Fitting a nanobody to the RAMA domain of CcrM

How should a binder meet a surface where small hydrophobic side chains and exposed strand backbone lie beside a loop full of charges? Each calls for different chemistry, and covering a polar group means replacing the water it loses. That was the problem posed by this site on the RAMA domain of the DNA methyltransferase CcrM from Brucella abortus biovar 1. All structures and binding effects here were computed, not measured.

The target sequence: LGKAELTVMTGKRAEPRVAFTSVMEAGLLRPGTVLCDERRRFAAIVRADGTLTANGEAGSIHRIGARVQGFDACNGWTFWHFEENGVLKPIDALRKIIREQMA

The starting binder, a 123-residue nanobody: DVQLVESGGGLVQPGGSLRLSCAASGFTFSNSHMGWFRQAPGKEREFIGAILPRGGSTFYAISEKGRFTISRDNSKNTLYLQMNSLRPEDTAVYYCAKMKSFGRLDTGGFEYWGQGTLVTVSS

This is the structural model for those sequences.
Amino acid sequence: LGKAELTVMTGKRAEPRVAFTSVMEAGLLRPGTVLCDERRRFAAIVRADGTLTANGEAGSIHRIGARVQGFDACNGWTFWHFEENGVLKPIDALRKIIREQMA
Amino acid sequence: DVQLVESGGGLVQPGGSLRLSCAASGFTFSNSHMGWFRQAPGKEREFIGAILPRGGSTFYAISEKGRFTISRDNSKNTLYLQMNSLRPEDTAVYYCAKMKSFGRLDTGGFEYWGQGTLVTVSS
């Protein structure tokens, strides 16, 4: 196994955080948008810098998702949802749109 | 002292409309996240919706979408709930509440409450 193979695997593991700001830059989520979980127990506000704010704390979609639940970790892409035509959808759906545009 | 005083409740026929008001004092109303809850007899308080600071956007429980509208008048320190197409199951005590901070949408996310105003929907 060569060094190039390890480098590629390491690089892939570092990419997801940049993708949320890309969703906002594409106009798919605006600052001030409210996101919630599937059961509407928790909510957070999208900030212009690509962080979320909840309970007086700002951080990544993952950190804030973990913090509102009292967990150490959270996949924010599947935890946070936006509303479209009365239907909640995970924000991962917006990331998929961006990735398709990049192809 | 923080005070929230609801008014505008009363008896209304099914299909009718009612506008509730909540007079707020003792805090900077325009910078606060505010919400409405209701509590029907024998049930827990149920989240209706919230409104963000200033002229902020609103966020509603799914079941109330389209019939209820939350608004605020920051110059009068007043929160409103416009209720349309009322049904007997909307009978409840309606509460105005101030959020601790935006994040938790059950009663644990709210720090100050009014005493409530009774809405009865009956023919």

Numbering runs sequentially along each chain and follows no antibody scheme. In the starting model, the binder's CDR3 loop made backbone hydrogen bonds from F102, G103 and L105 to target N55, A43 and R41, respectively. From CDR2, L52 and F59 rested against target V34, while framework residues Y60 and I62 met target R40. Each round tested one replacement on the best design so far, called the baseline.

Round 1 tried F102Y, which seemed unfavorable to predicted binding and was dropped. The binder's phenylalanine had lain against target V34, A43, A44 and I45, a hydrophobic patch on the strands. Tyrosine adds only a hydroxyl, which may have been costly to bury there, but the variant could not be placed reliably enough to tell.

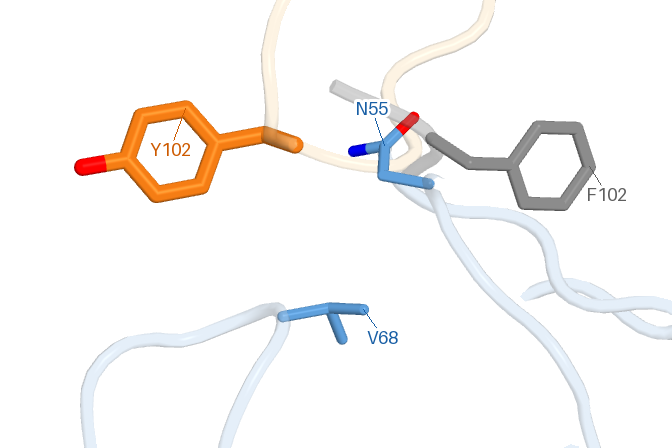
F102Y near target N55 and V68, with the old binder laid onto the new pose, the old side chain gray, the new one orange and target residues blue. Only one of the repeated predictions is pictured each time, with dashes for its possible hydrogen bonds; the text follows the consensus of the predictions, so the two can differ.

In round 2, L105K was computed to be a strongly affinity-reducing change. This CDR3 leucine had leaned on target R41 and A43, and the lysine variant had no dependable pose. A positive charge beside an arginine is an obvious suspect, although losing the leucine's nonpolar tip may have mattered as much.

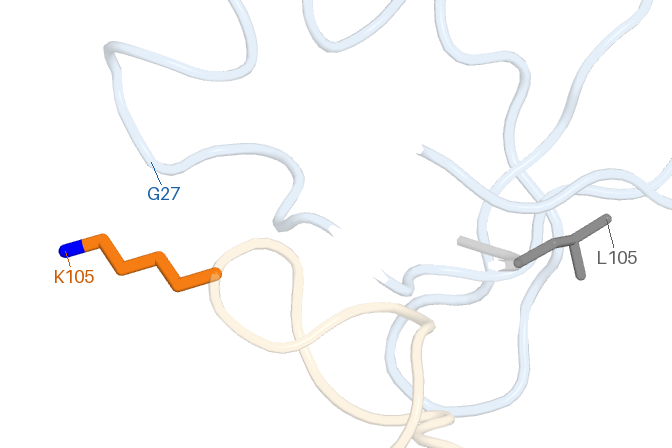
L105K with target G27, the old binder laid onto the new pose.

Round 3 brought F102T: a probable impairment, according to the prediction. Threonine is much smaller than phenylalanine and partly polar, so it presumably covered the target's patch around V34 and I45 less well. Its own contacts remained uncertain, and the baseline kept F102.

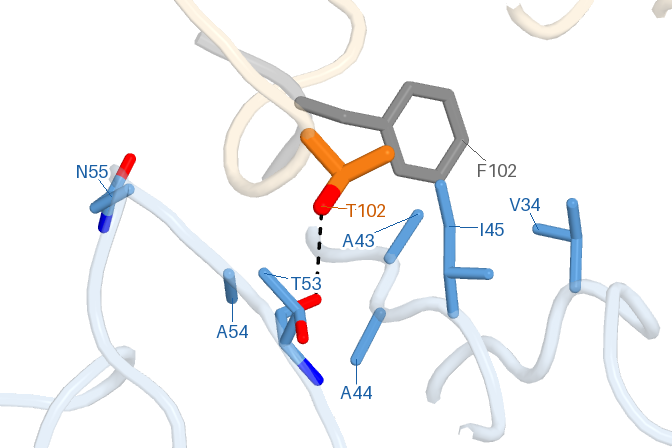
F102T among target V34, A43, A44, I45 and N55.

In round 4, L105D was predicted to render the binder far less potent at binding the target. Aspartate might look like a natural partner for target R41, yet no trustworthy complex emerged. Since both charges had fared badly here, the binder's leucine was more likely making use of the arginine's hydrocarbon stem and the methyl group of target A43.

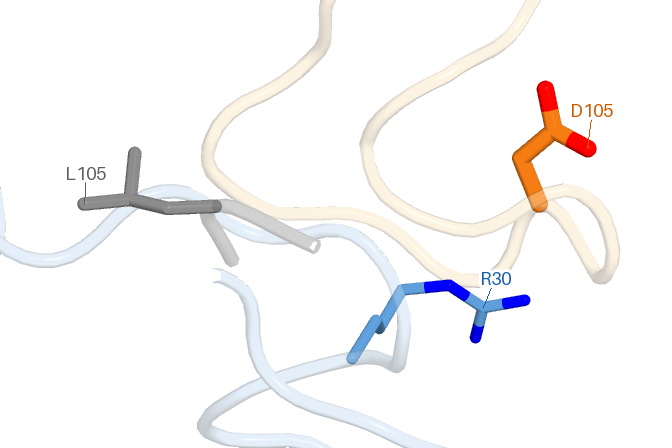
L105D with target R30, the old binder superimposed on the new pose.

With L105Y in round 5, the target was expected to find the binder a much looser partner. Tyrosine is uncharged and offers ample surface, but its rigid, hydroxyl-tipped ring may not have fitted where leucine met target R41 and A43. The modelled pose was too doubtful to confirm a clash.

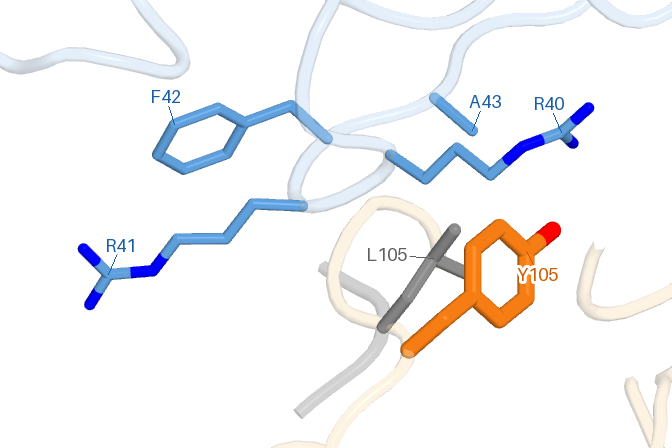
L105Y beside target R40, R41, F42 and A43.

Round 6 moved to CDR2 with F59Q, which appeared unfavorable to computed binding. The binder's ring had touched target V34, C36 and R40, whereas no contacts could be assigned with confidence to glutamine. A flexible, polar amide was probably a poor cover for the valine and cysteine.

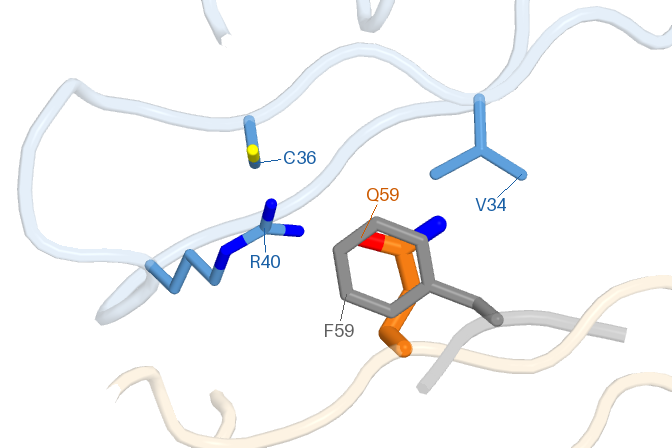
F59Q beside target V34, C36 and R40.

The F102D variant of round 7 was modelled as a large loss of affinity, and its placement on the target was unresolved. Taking over the ring's position would have put a carboxylate against target V34, A43, A44 and I45. None of those side chains can compensate a charge for shedding water, which may explain why aspartate fared worse than tyrosine or threonine.

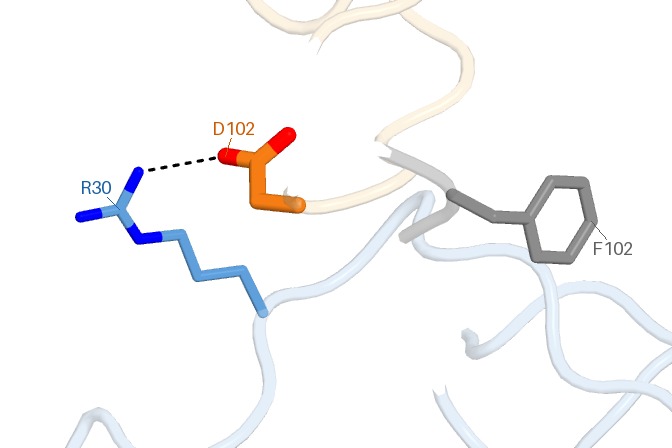
F102D with target R30, the old binder laid onto the new pose.

Round 8 tested D106N: a probable wash in predicted binding. Neither residue at this CDR3 position held a steady contact with the target. Elsewhere, binder H33 and L105 picked up packing against target I45 and F42, and binder S63 formed a hydrogen bond to target E83, while binder I62 left target R40. The reshuffle brought no clear benefit, so D106 stayed.

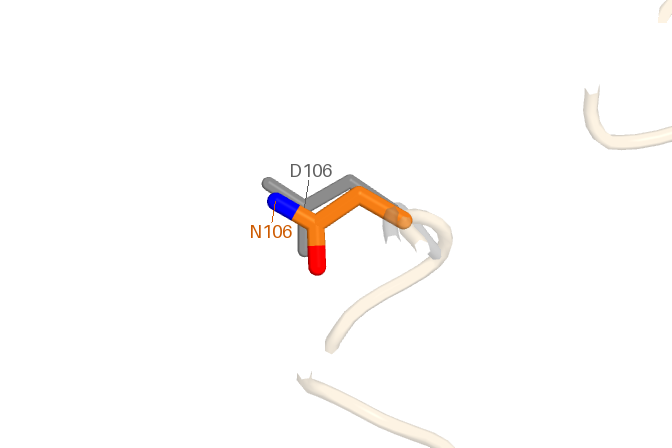
D106N, with no target residue close enough to be drawn.

In round 9, G103L left the binder far less potent in the prediction. This CDR3 glycine had paired its backbone with that of target A43, and the leucine variant found no convincing pose. Glycine permits close approaches and unusual backbone angles, and a bulky side chain could have taken away either.

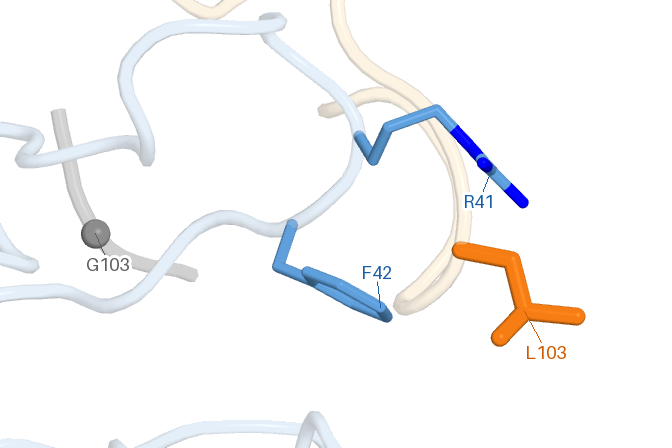
G103L with target R41 and F42, the old binder overlaid on the new pose.

With F102I in round 10, the target was predicted to find the binder a tighter partner, and this became the baseline. Isoleucine kept the packing against target A43, A44 and I45 and the backbone bond to N55, though not the contact with V34. Nearby, binder L105 gained contact with target F42. A compact, wholly nonpolar side chain may have let the loop settle better. Threonine branches in the same way, so branching alone was apparently not enough.

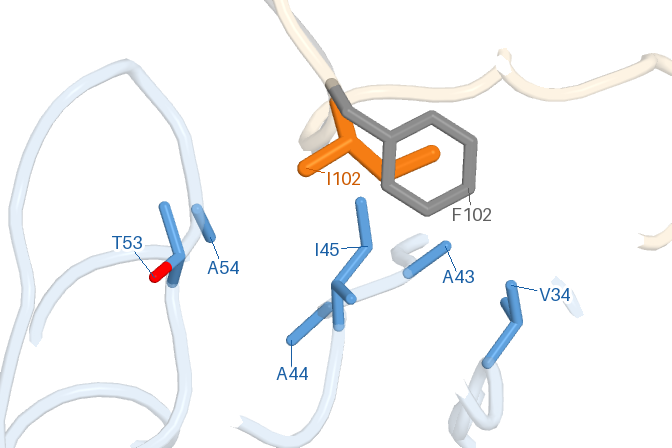
F102I among target V34, A43, A44, I45, T53 and A54.

Round 11 placed L105Y in this new baseline, where it seemed strongly unfavorable to modelled binding. The binder's leucine had been nestled against target R41, F42 and A43, and tyrosine again left the docking uncertain. A smaller residue at binder position 102 had apparently made a ring no easier to accommodate here.

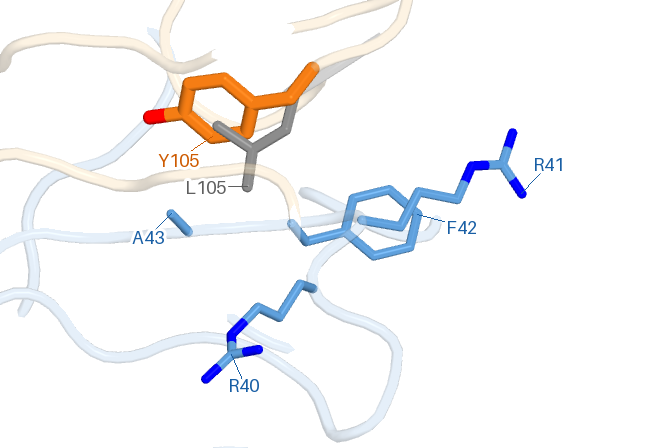
L105Y alongside target R40, R41, F42 and A43.

In round 12, L52I was computed to be affinity-neutral and was not kept. In CDR2, leucine had reached both target V34 and I45, while isoleucine reached only V34. Binder I62 gained contact with target R39, and binder S101 lost its contact with target N55. The position seemed to tolerate a change of shape that preserved size and hydrophobicity.

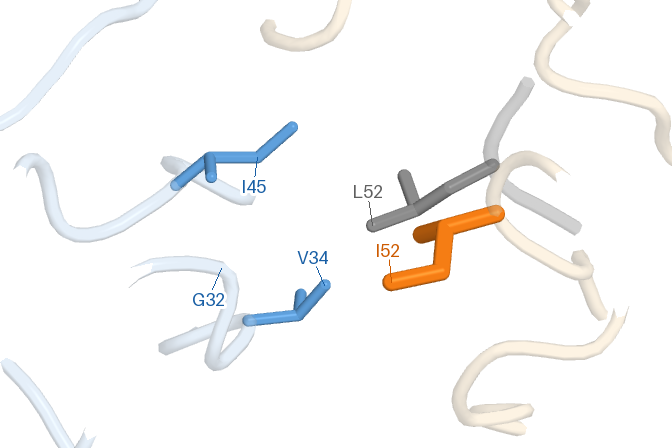
L52I beside target G32, V34 and I45.

Round 13 tried L52H: a probable impairment of binding, and a large one as modelled. Histidine put a flat, polar ring where leucine had covered target V34 and I45, and no reliable arrangement resulted. Set beside the isoleucine result, this suggested a preference for an aliphatic group, since those target side chains offer the ring nitrogens no hydrogen bonds.

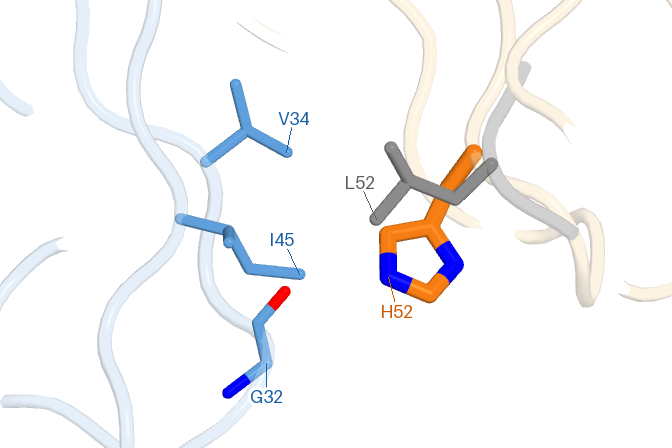
L52H beside target G32, V34 and I45.

In round 14, H33F was predicted to make the binder more potent, and it joined F102I in the baseline. The CDR1 histidine had only grazed target I45, whereas phenylalanine packed against it. A slightly larger, nonpolar ring plausibly helped to enclose that isoleucine, which binder L52 and I102 already touched.

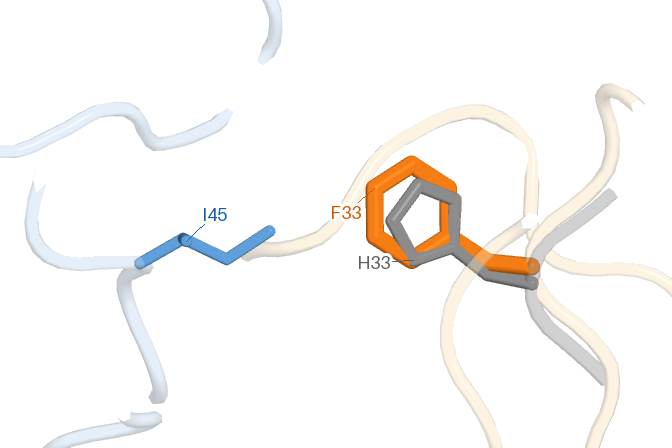
H33F next to target I45.

With L105M in round 15, the target was expected to find the binder an essentially unchanged partner. Methionine preserved the backbone bond to target R41 and the packing against R41, F42 and A43, probably because a flexible nonpolar chain can imitate leucine. Elsewhere, binder F59 traded target V34 for R40, and binder S101 gained a hydrogen bond to the backbone of target G56. Binder R104 lost target F42, and binder K65 came near the like charge of target R40. Leucine was retained.

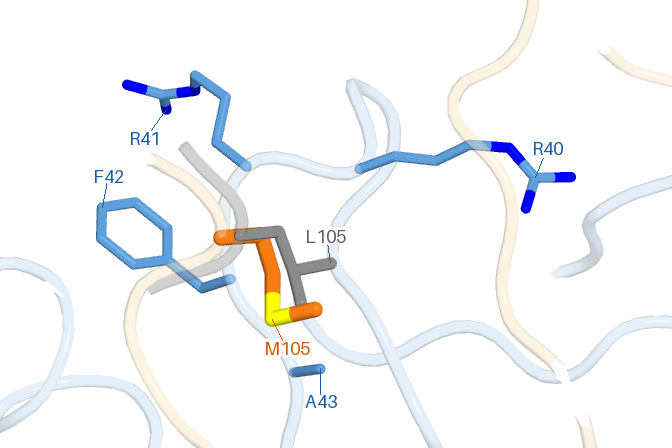
L105M beside target R40, R41, F42 and A43.

Round 16 introduced S101Y, which appeared unfavorable to predicted binding. The CDR3 serine had touched target N55, and tyrosine extended that contact to G56. The contacts did not explain the decline, but they showed that touching more of the target need not improve a design.

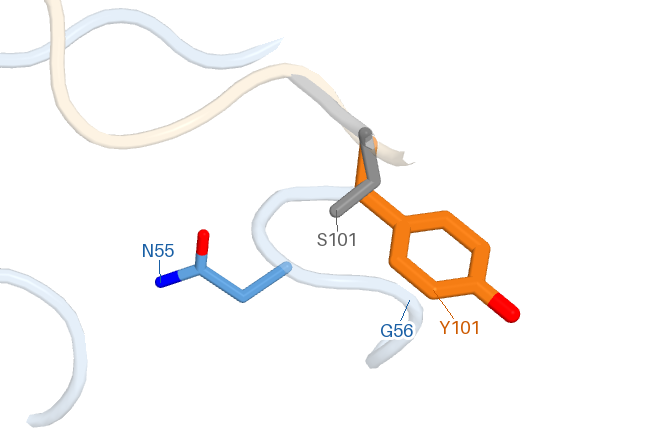
S101Y next to target N55 and G56.

In round 17, the S101H variant was modelled as affinity-neutral, so serine stayed. Histidine also reached target N55 and G56, while binder S63 gained a hydrogen bond to target E83 and binder I62 lost target R40. The smaller ring may have been easier than tyrosine to fit beside this target loop.

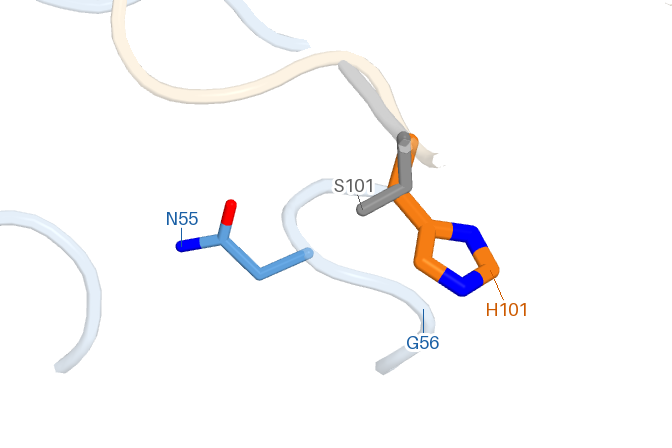
S101H next to target N55 and G56.

Round 18 tested I102Q: a severe impairment in the prediction. In the current baseline, the binder's isoleucine touched target V34 as well as A43, A44 and I45. Glutamine could not be positioned with any certainty. Its amide probably suited this patch poorly, in keeping with every other polar replacement tried at this position.

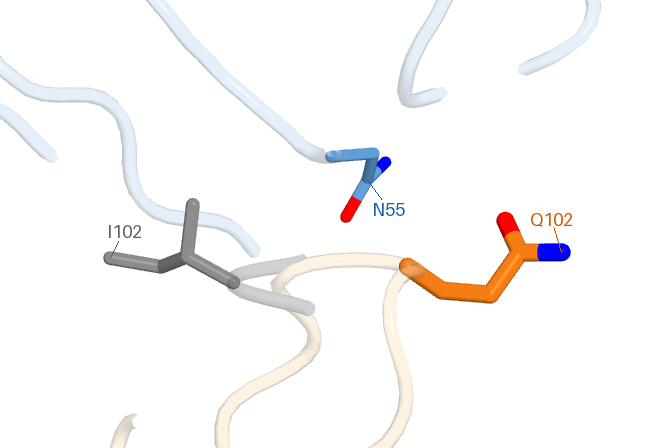
I102Q with target N55, the old binder laid onto the new pose.

In round 19, F59I was predicted to render the binder slightly more potent, and it was kept. By then the CDR2 phenylalanine rested only on target V34, and isoleucine did the same. The unchanged contact left the small gain unexplained, though a compact hydrophobic group may have fitted the valine a little better.

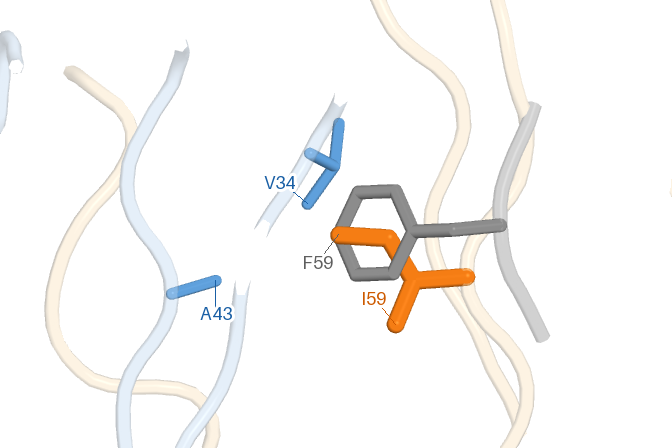
F59I beside target V34 and A43.

The best design overall was H33F+F59I+F102I: DVQLVESGGGLVQPGGSLRLSCAASGFTFSNSFMGWFRQAPGKEREFIGAILPRGGSTIYAISEKGRFTISRDNSKNTLYLQMNSLRPEDTAVYYCAKMKSIGRLDTGGFEYWGQGTLVTVSS

Its predicted binding was far better than that of the starting nanobody, although confidence in the modelled interface was only moderate.

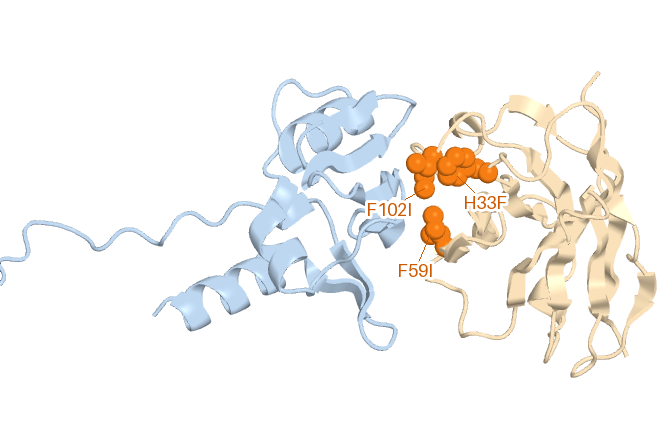
The whole final complex, with the target pale blue, the binder pale orange and the side chains of H33F+F59I+F102I as orange spheres.

Taken together, the predictions favored hydrophobic cover for the target's V34, A43 and I45. On the binder, that meant isoleucine at 102, phenylalanine at 33, leucine or isoleucine at 52, and isoleucine, narrowly ahead of phenylalanine, at 59. Shape seemed to matter position by position, since a nonpolar ring helped at 33 while a smaller branched chain did better at 102.

They also favored preserving the CDR3 backbone bonds to target N55, A43 and R41, with glycine at binder position 103 and leucine or methionine at 105. Around that core, binder Y60 and I62 met the target's arginine-rich loop and binder R104 rested on target F42, though none of them was varied. Serine or histidine served at binder position 101, and removing the charge at 106 made little difference.

What the predictions disfavored on the binder was polar or charged side chains at 52, 59, 102 and 105, bulk at 103, and tyrosine at 101, 102 or 105. Even directly beside target R41, a well-fitting nonpolar chain was preferred to an opposite charge.